Side-chain requirements of a nanobody designed against SarZ

A phenylalanine, set between a proline and an alanine in a short loop, marks the site considered here on SarZ, an HTH-type transcriptional regulator from Bacilli. The neighbouring helices contribute lysines and a patch of small side chains.

Target sequence: MTLANQLCFSVYHASRLFIKFYQQALQPFALTYPQYLVLLALWEEDRQPLHALGEQLDFGSNTLTPLLKRMENKGWLTRQLGSSDHRQLIIQLTEKGRASKTAIFQAIRLCVTQQNIDPERYQSTLKQNHELIATLEKMLD

Starting nanobody: QVQLQESGGGLVQAGGSLRLSCAASGSSISKYLMTWYRQAPGKQREWVATMAPDGIKIYASSVEGRFTLSRDNAKNTVYLQMNSLKPEDTAVYYCNLDTRKAQYWGQGTQVTVSS

Predicted complex (target, then binder):
Amino acid sequence: MTLANQLCFSVYHASRLFIKFYQQALQPFALTYPQYLVLLALWEEDRQPLHALGEQLDFGSNTLTPLLKRMENKGWLTRQLGSSDHRQLIIQLTEKGRASKTAIFQAIRLCVTQQNIDPERYQSTLKQNHELIATLEKMLD
Amino acid sequence: QVQLQESGGGLVQAGGSLRLSCAASGSSISKYLMTWYRQAPGKQREWVATMAPDGIKIYASSVEGRFTLSRDNAKNTVYLQMNSLKPEDTAVYYCNLDTRKAQYWGQGTQVTVSS
């Protein structure tokens, strides 16, 4: 197995384990991992057009539209036609969505603390992962 | 089958208190997200408060400091203690249980706050 294949499989496996970890931490809020990613994006910048949110999260419209509909039905966000562009849906957090940010982050942090993750090792791994992403993006140009 | 029954609504003067109950059957309230909503005539349903299975409680800004969530797992019941009630709190109050795959609603209980 080539060095590139070993790294690829390692990153793939880590990604799947992260998703499982977050699913456990998010279960009390009845959220899936993709739904949490939508909330993360909106907590950073609320009131985004649907297409901008899809680009930010690398979701196709066929995936994002039904996911947002379910989140709206559960009271996390609203989908509203834009005031200046009636063809564009604007995605906005509800009060429930805004008010839940701290509680959700606390639940994830407590889950991390229970796993005894070393903060310094965590930061080092994050830096290395960012450098890998930048390298891979450059290679795909 | 999951069923929810709200109770404890009624008529109360401004500044008064009521305690709403939401009794569940067919599922344990300790496993799922429990939420109170309210709806006044002609208005959209409004989020009031949410209790997570781990006991974390989240309140709408309009009720924070006045309303308190609690639960009794032995009775499979969630409570909403409503203090310092105002006429704008007048609404039908609904209990919601969310299992990730489905939501369940009670029939609602009327709260009327007179000035």

All structures and binding outcomes described here are computational predictions rather than measurements. Numbering is sequential along each chain and follows no antibody scheme. Every replacement is made in the binder, on the current lead, which at first is the starting nanobody.

The first mutant, Pro53Thr, alters a CDR2 proline that rests on target Pro28. This variant shows better predicted binding and becomes the current lead. Thr53 keeps the contact and adds a main-chain hydrogen bond to the Pro28 backbone, probably because it has the amide hydrogen that proline lacks. Binder Ala52 also settles against target Pro28 and Phe29, and binder Leu33 against target Ala30.

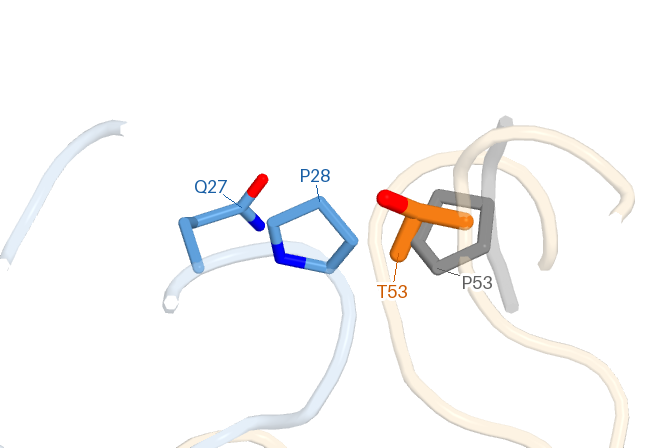
Pro53Thr beside target Gln27 and Pro28, with the old side chain gray, the new one orange and target residues blue. Dashes in these pictures mark polar contacts in a single prediction; the text counts only contacts that most of the models share.

Asp98Ser replaces a CDR3 aspartate that touches target Ala30 and forms a salt bridge with Lys74. If it is introduced, binding is predicted to weaken sharply, and no reliable pose emerges. Serine, short and neutral, presumably cannot make up for the lost charge pairing.

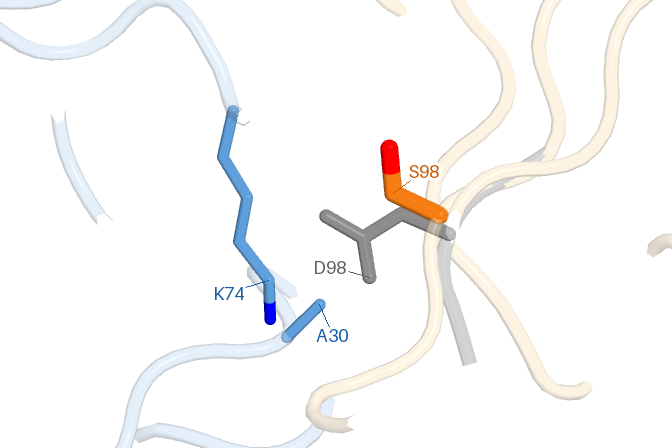
Asp98Ser laid onto the earlier pose, with target Ala30 and Lys74.

Leu33Pro, Ile58Arg and Arg100Tyr come together. Leu33 lies on target Phe29 and Ala30, and Ile58 on target Ala99, Ser100 and Ala103. Arg100 contacts target Gln27, Ala30 and Thr32, with hydrogen bonds to Gln23, Leu31 and Lys74. The combination greatly weakens predicted binding and leaves the pose uncertain. Proline may distort CDR1, or arginine may suit the small helical residues poorly, but the effects cannot be separated.

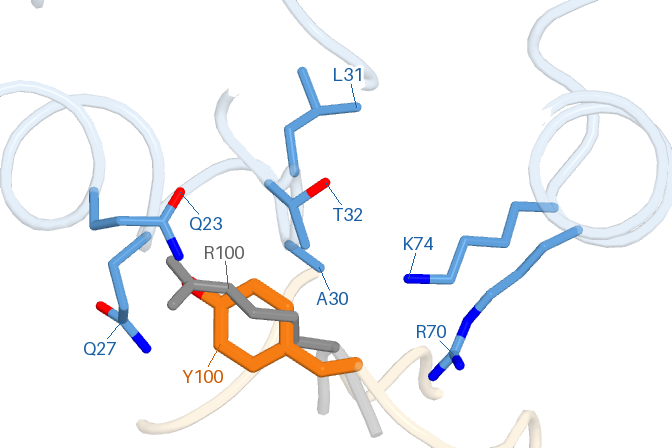
Arg100Tyr with target Gln23, Gln27, Ala30, Leu31, Thr32, Arg70 and Lys74.

Ala52Leu enlarges a residue lying against target Pro28 and Phe29. The variant shows far poorer predicted binding. Leu52 retains only Phe29, and binder Arg100 loses target Thr32, which suggests that the extra bulk disturbs the close fit against the loop.

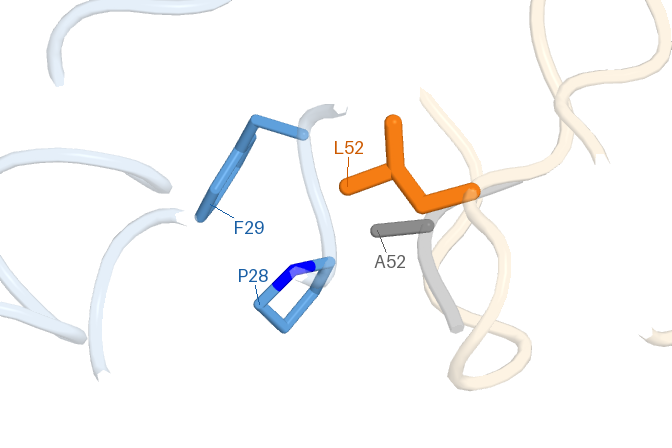
Ala52Leu with target Pro28 and Phe29.

Arg100Thr shortens the arginine that reaches across target Gln27, Ala30 and Thr32. With this replacement, binding is expected to improve, and the mutant becomes the current lead. Thr100 sits against target Ala30, Leu31 and Thr32 without the arginine's hydrogen bonds, so a compact fit may matter more here than polar reach.

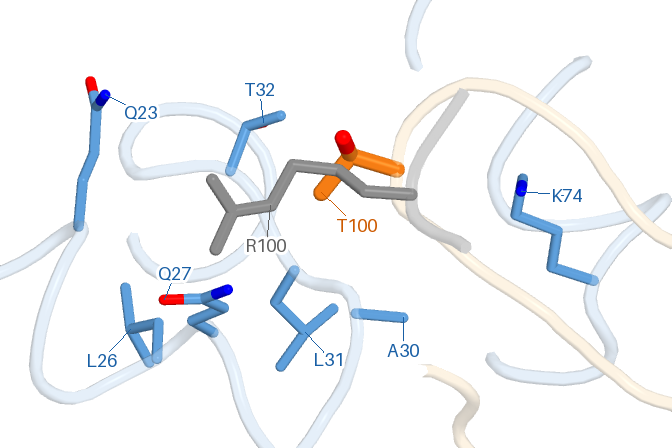
Arg100Thr with target Gln23, Leu26, Gln27, Ala30, Leu31, Thr32 and Lys74.

Thr35Asn, Asp54Tyr and Ile58Thr alter residues that respectively graze target Lys96, touch Pro28, and cover Ala99, Ser100 and Ala103. Together they weaken modelled binding. Asn35 hydrogen-bonds to target Lys96, Tyr54 stays on Pro28, and the binder's Lys31 backbone bonds to target Gln27. Thr58, however, scarcely reaches the helix, and that lost packing may outweigh the gains.

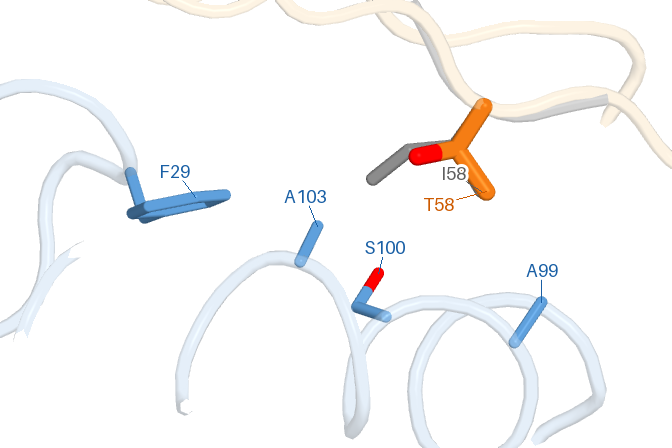
Ile58Thr with target Phe29, Ala99, Ser100 and Ala103.

Thr53Ser and Asp54Asn, both on target Pro28, accompany Thr99Asp, where the backbone bonds to target Lys74. This mutant shows better computed binding, and all three replacements pass into the current lead. The Pro28 contacts persist and the binder's Lys31 backbone bonds to target Gln27, while Asp99 has no lasting contact and binder Thr100 leaves target Leu31 and Thr32. These mixed changes do not clearly explain the improvement.

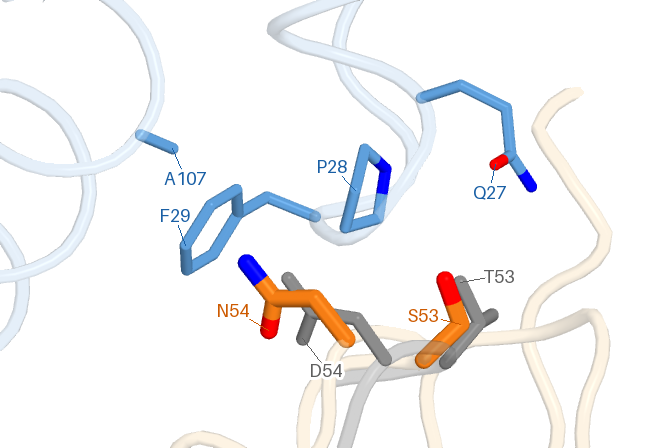
Thr53Ser and Asp54Asn with target Gln27, Pro28, Phe29 and Ala107.

Ile56Val, Asp98Thr and Asp99Ser change a contact with target Ala103, the salt bridge to target Lys74, and a residue without a steady partner. If they are introduced, predicted binding falls steeply, with no dependable pose. Loss of the acid at position 98 is the likeliest cause, by analogy with Asp98Ser.

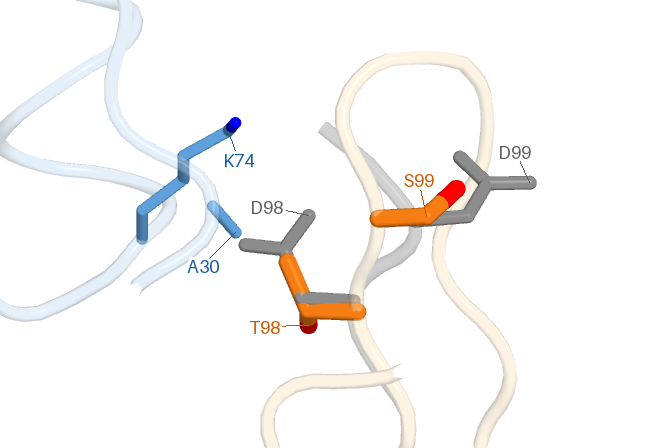
Asp98Thr and Asp99Ser laid onto the earlier pose, with target Ala30 and Lys74.

Ala102Ser affects a CDR3 residue that only brushes target Arg70. It leaves predicted binding about as it is and is not retained. Ser102 finds no stable partner, consistent with a peripheral position.

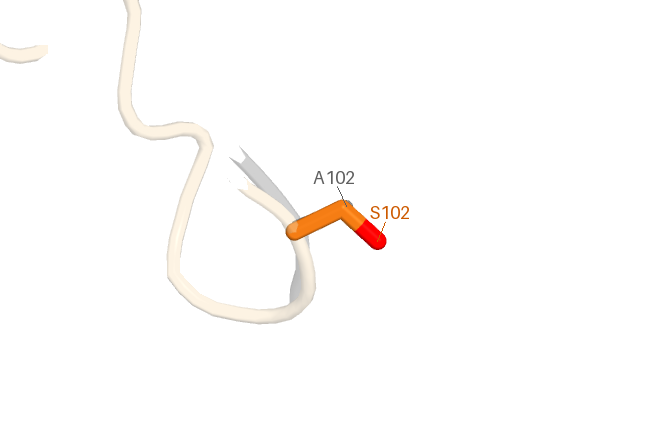
Ala102Ser, with no target residue near enough to be drawn.

Leu33Met, Ser53Arg and Asp98Gln replace residues lying along target Pro28, Phe29 and Ala30, the aspartate also pairing with Lys74. The variant shows much poorer predicted binding. Met33 adds target Trp76 and Arg53 bonds to target Gln27, but Gln98 touches Lys74 without a salt bridge. The pose shifts and backbone hydrogen bonds to target Gln27 and Arg70 disappear, perhaps because the charge helps position the binder.

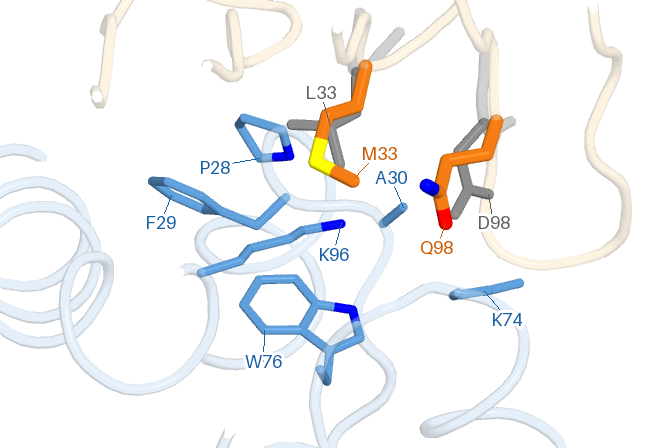
Leu33Met and Asp98Gln with target Pro28, Phe29, Ala30, Lys74, Trp76 and Lys96.

Ile58Phe, Asp98Gly and Thr100Val alter the isoleucine on the target's Ala99 to Ala103 patch and the CDR3 residues that meet target Ala30 and Lys74. With these in place, binding is expected to weaken greatly. The nanobody docks differently, with Phe58 on target Phe29, Trp76 and Lys96, Gly98 near target Leu110, and Val100 against target Gln106, Arg109 and Thr113. Both the added bulk and the missing acid may contribute.

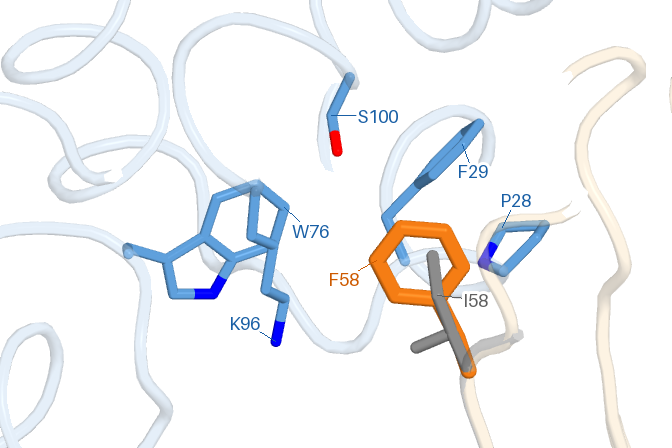
Ile58Phe, with the old binder laid onto the new pose, beside target Pro28, Phe29, Trp76, Lys96 and Ser100.

Leu33Met alone exchanges the leucine on target Phe29 and Ala30. It leaves computed binding essentially unchanged, and the current lead stands. Methionine keeps those contacts and adds target Trp76, so either hydrophobic residue appears adequate.

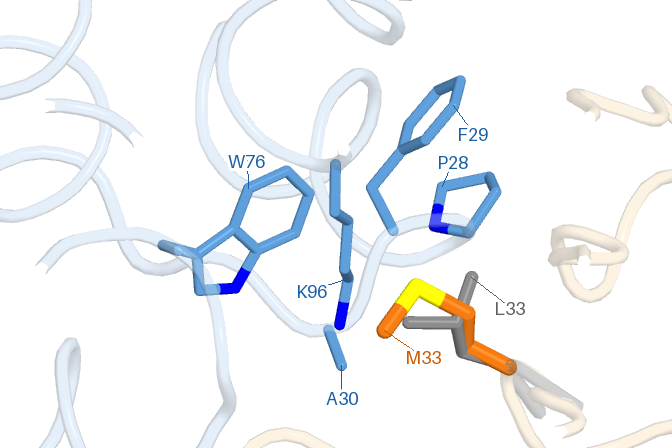
Leu33Met with target Pro28, Phe29, Ala30, Trp76 and Lys96.

Asp98Glu lengthens the acid paired with target Lys74. The variant shows similar predicted binding and is not carried forward. Glu98 still touches target Ala30 and Lys74 but forms its salt bridge with Lys96, which suggests that either lysine can serve as partner.

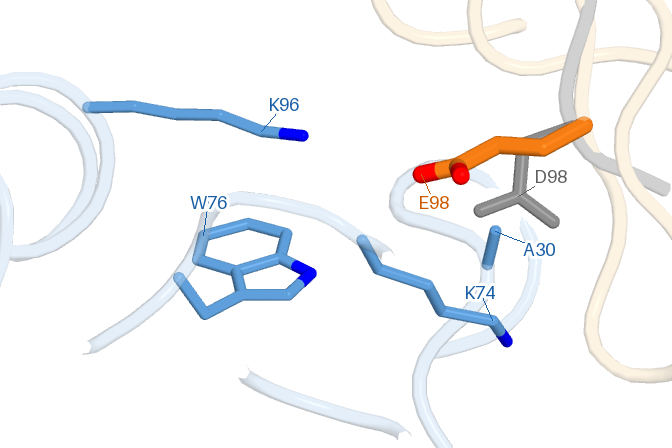
Asp98Glu with target Ala30, Lys74, Trp76 and Lys96.

Thr35Ile, Ser53Arg and Ile56Met change residues that respectively skim target Lys96, bond to Pro28 and touch Ala103. If they are introduced, modelled binding weakens. Ile35 and Arg53 keep the earlier contacts and Met56 extends to target Gln106 and Ala107, but binder Lys31 loses target Gln27 and binder Asp98 loses target Ala30. The larger side chains may unsettle the fit on the loop.

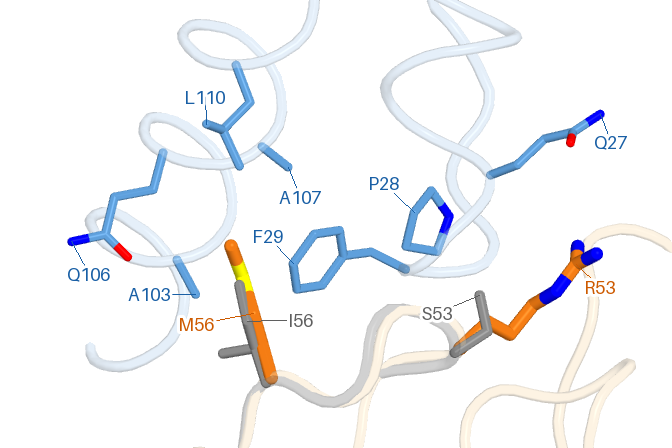
Ile56Met and Ser53Arg with target Gln27, Pro28, Phe29, Ala103, Gln106, Ala107 and Leu110.

Ser53Tyr and Asn54Ser, on target Pro28, are combined with Asp98Glu, beside target Ala30 and Lys74. The set weakens predicted binding. Tyr53 gains target Gln27, but binder Lys31 loses its bond there, and Glu98 now forms no salt bridge. Since glutamate alone is tolerated, the CDR2 replacements are probably involved.

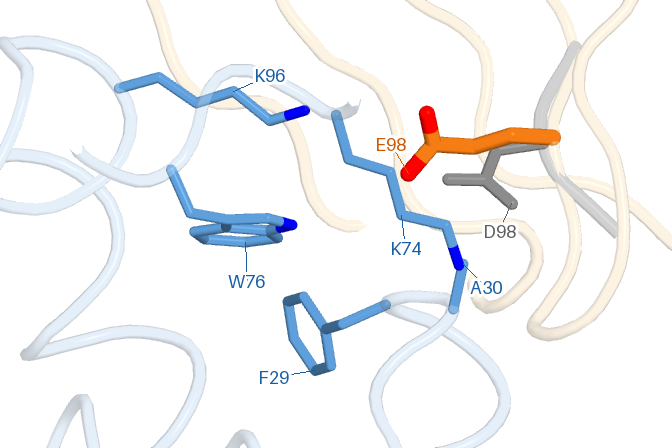
Asp98Glu with target Phe29, Ala30, Lys74, Trp76 and Lys96.

Leu33Glu, Ser53Asn and Asp98Leu again alter the contacts with target Pro28, Phe29, Ala30 and Lys74. This mutant shows poorer predicted binding. Glu33 gives up target Ala30 but pairs with Lys96, Asn53 bonds to target Gln27, and Leu98 preserves the aspartate's packing without its charge. That packing or the new salt bridge may explain why the decline is milder than in other mutants with a neutral residue 98.

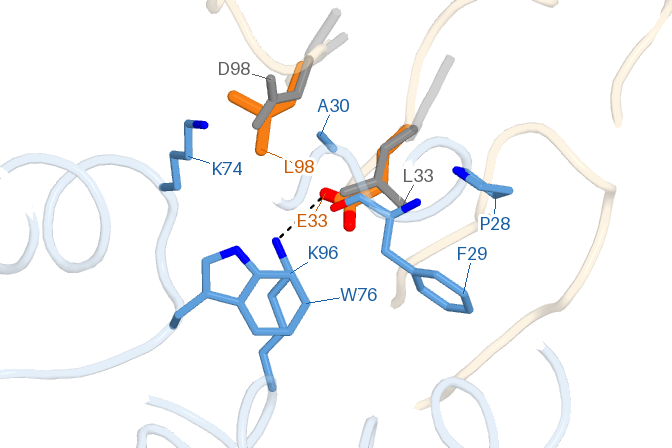
Leu33Glu and Asp98Leu with target Pro28, Phe29, Ala30, Lys74, Trp76 and Lys96.

Ile56Val trims the residue resting on target Ala103. With this replacement, binding is expected to stay about the same, and the current lead is kept. Val56 hardly reaches Ala103, so the contact seems to contribute little.

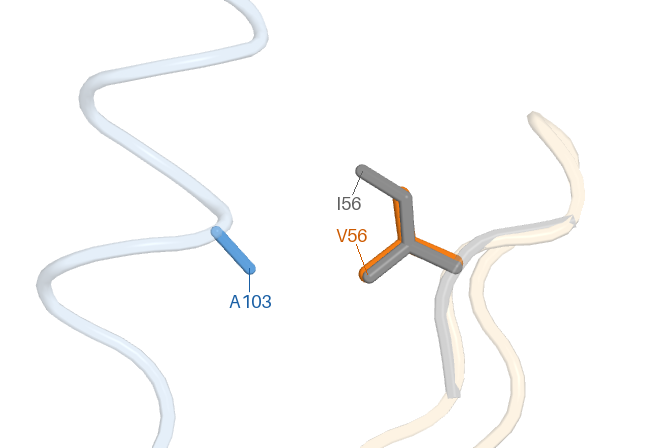
Ile56Val with target Ala103.

The best design overall carries Pro53Ser, Asp54Asn, Thr99Asp and Arg100Thr. It is predicted to bind far better than the starting nanobody, and its interface is modelled with confidence.

Final sequence: QVQLQESGGGLVQAGGSLRLSCAASGSSISKYLMTWYRQAPGKQREWVATMASNGIKIYASSVEGRFTLSRDNAKNTVYLQMNSLKPEDTAVYYCNLDDTKAQYWGQGTQVTVSS

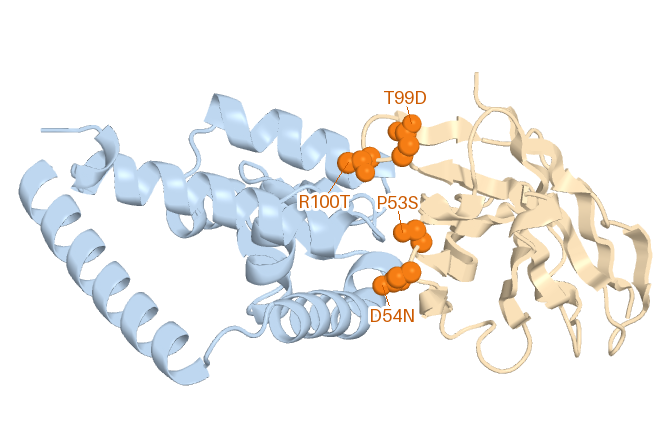
The final complex, with the target pale blue, the binder pale orange and the side chains that differ from the start as orange spheres.

The predictions favor a binder that fits closely against the target's Pro28 to Ala30 loop and places an acid at position 98, within reach of target Lys74 or Lys96. That fit is best served by a small residue at binder position 52, serine or threonine at 53 with its backbone bonded to Pro28, leucine or methionine at 33, and a compact threonine at 100. Binder Ile58 is worth keeping on the helical patch, although it is never varied alone, and the framework contacts of Trp47 and Ser61 around target Glu95 remain untested. Binder positions 56 and 102 accept conservative changes. The predictions disfavor a neutral residue at 98 and added bulk at 52 and, less certainly, large side chains at 53 and replacements at 58, even in mutants that gain new contacts.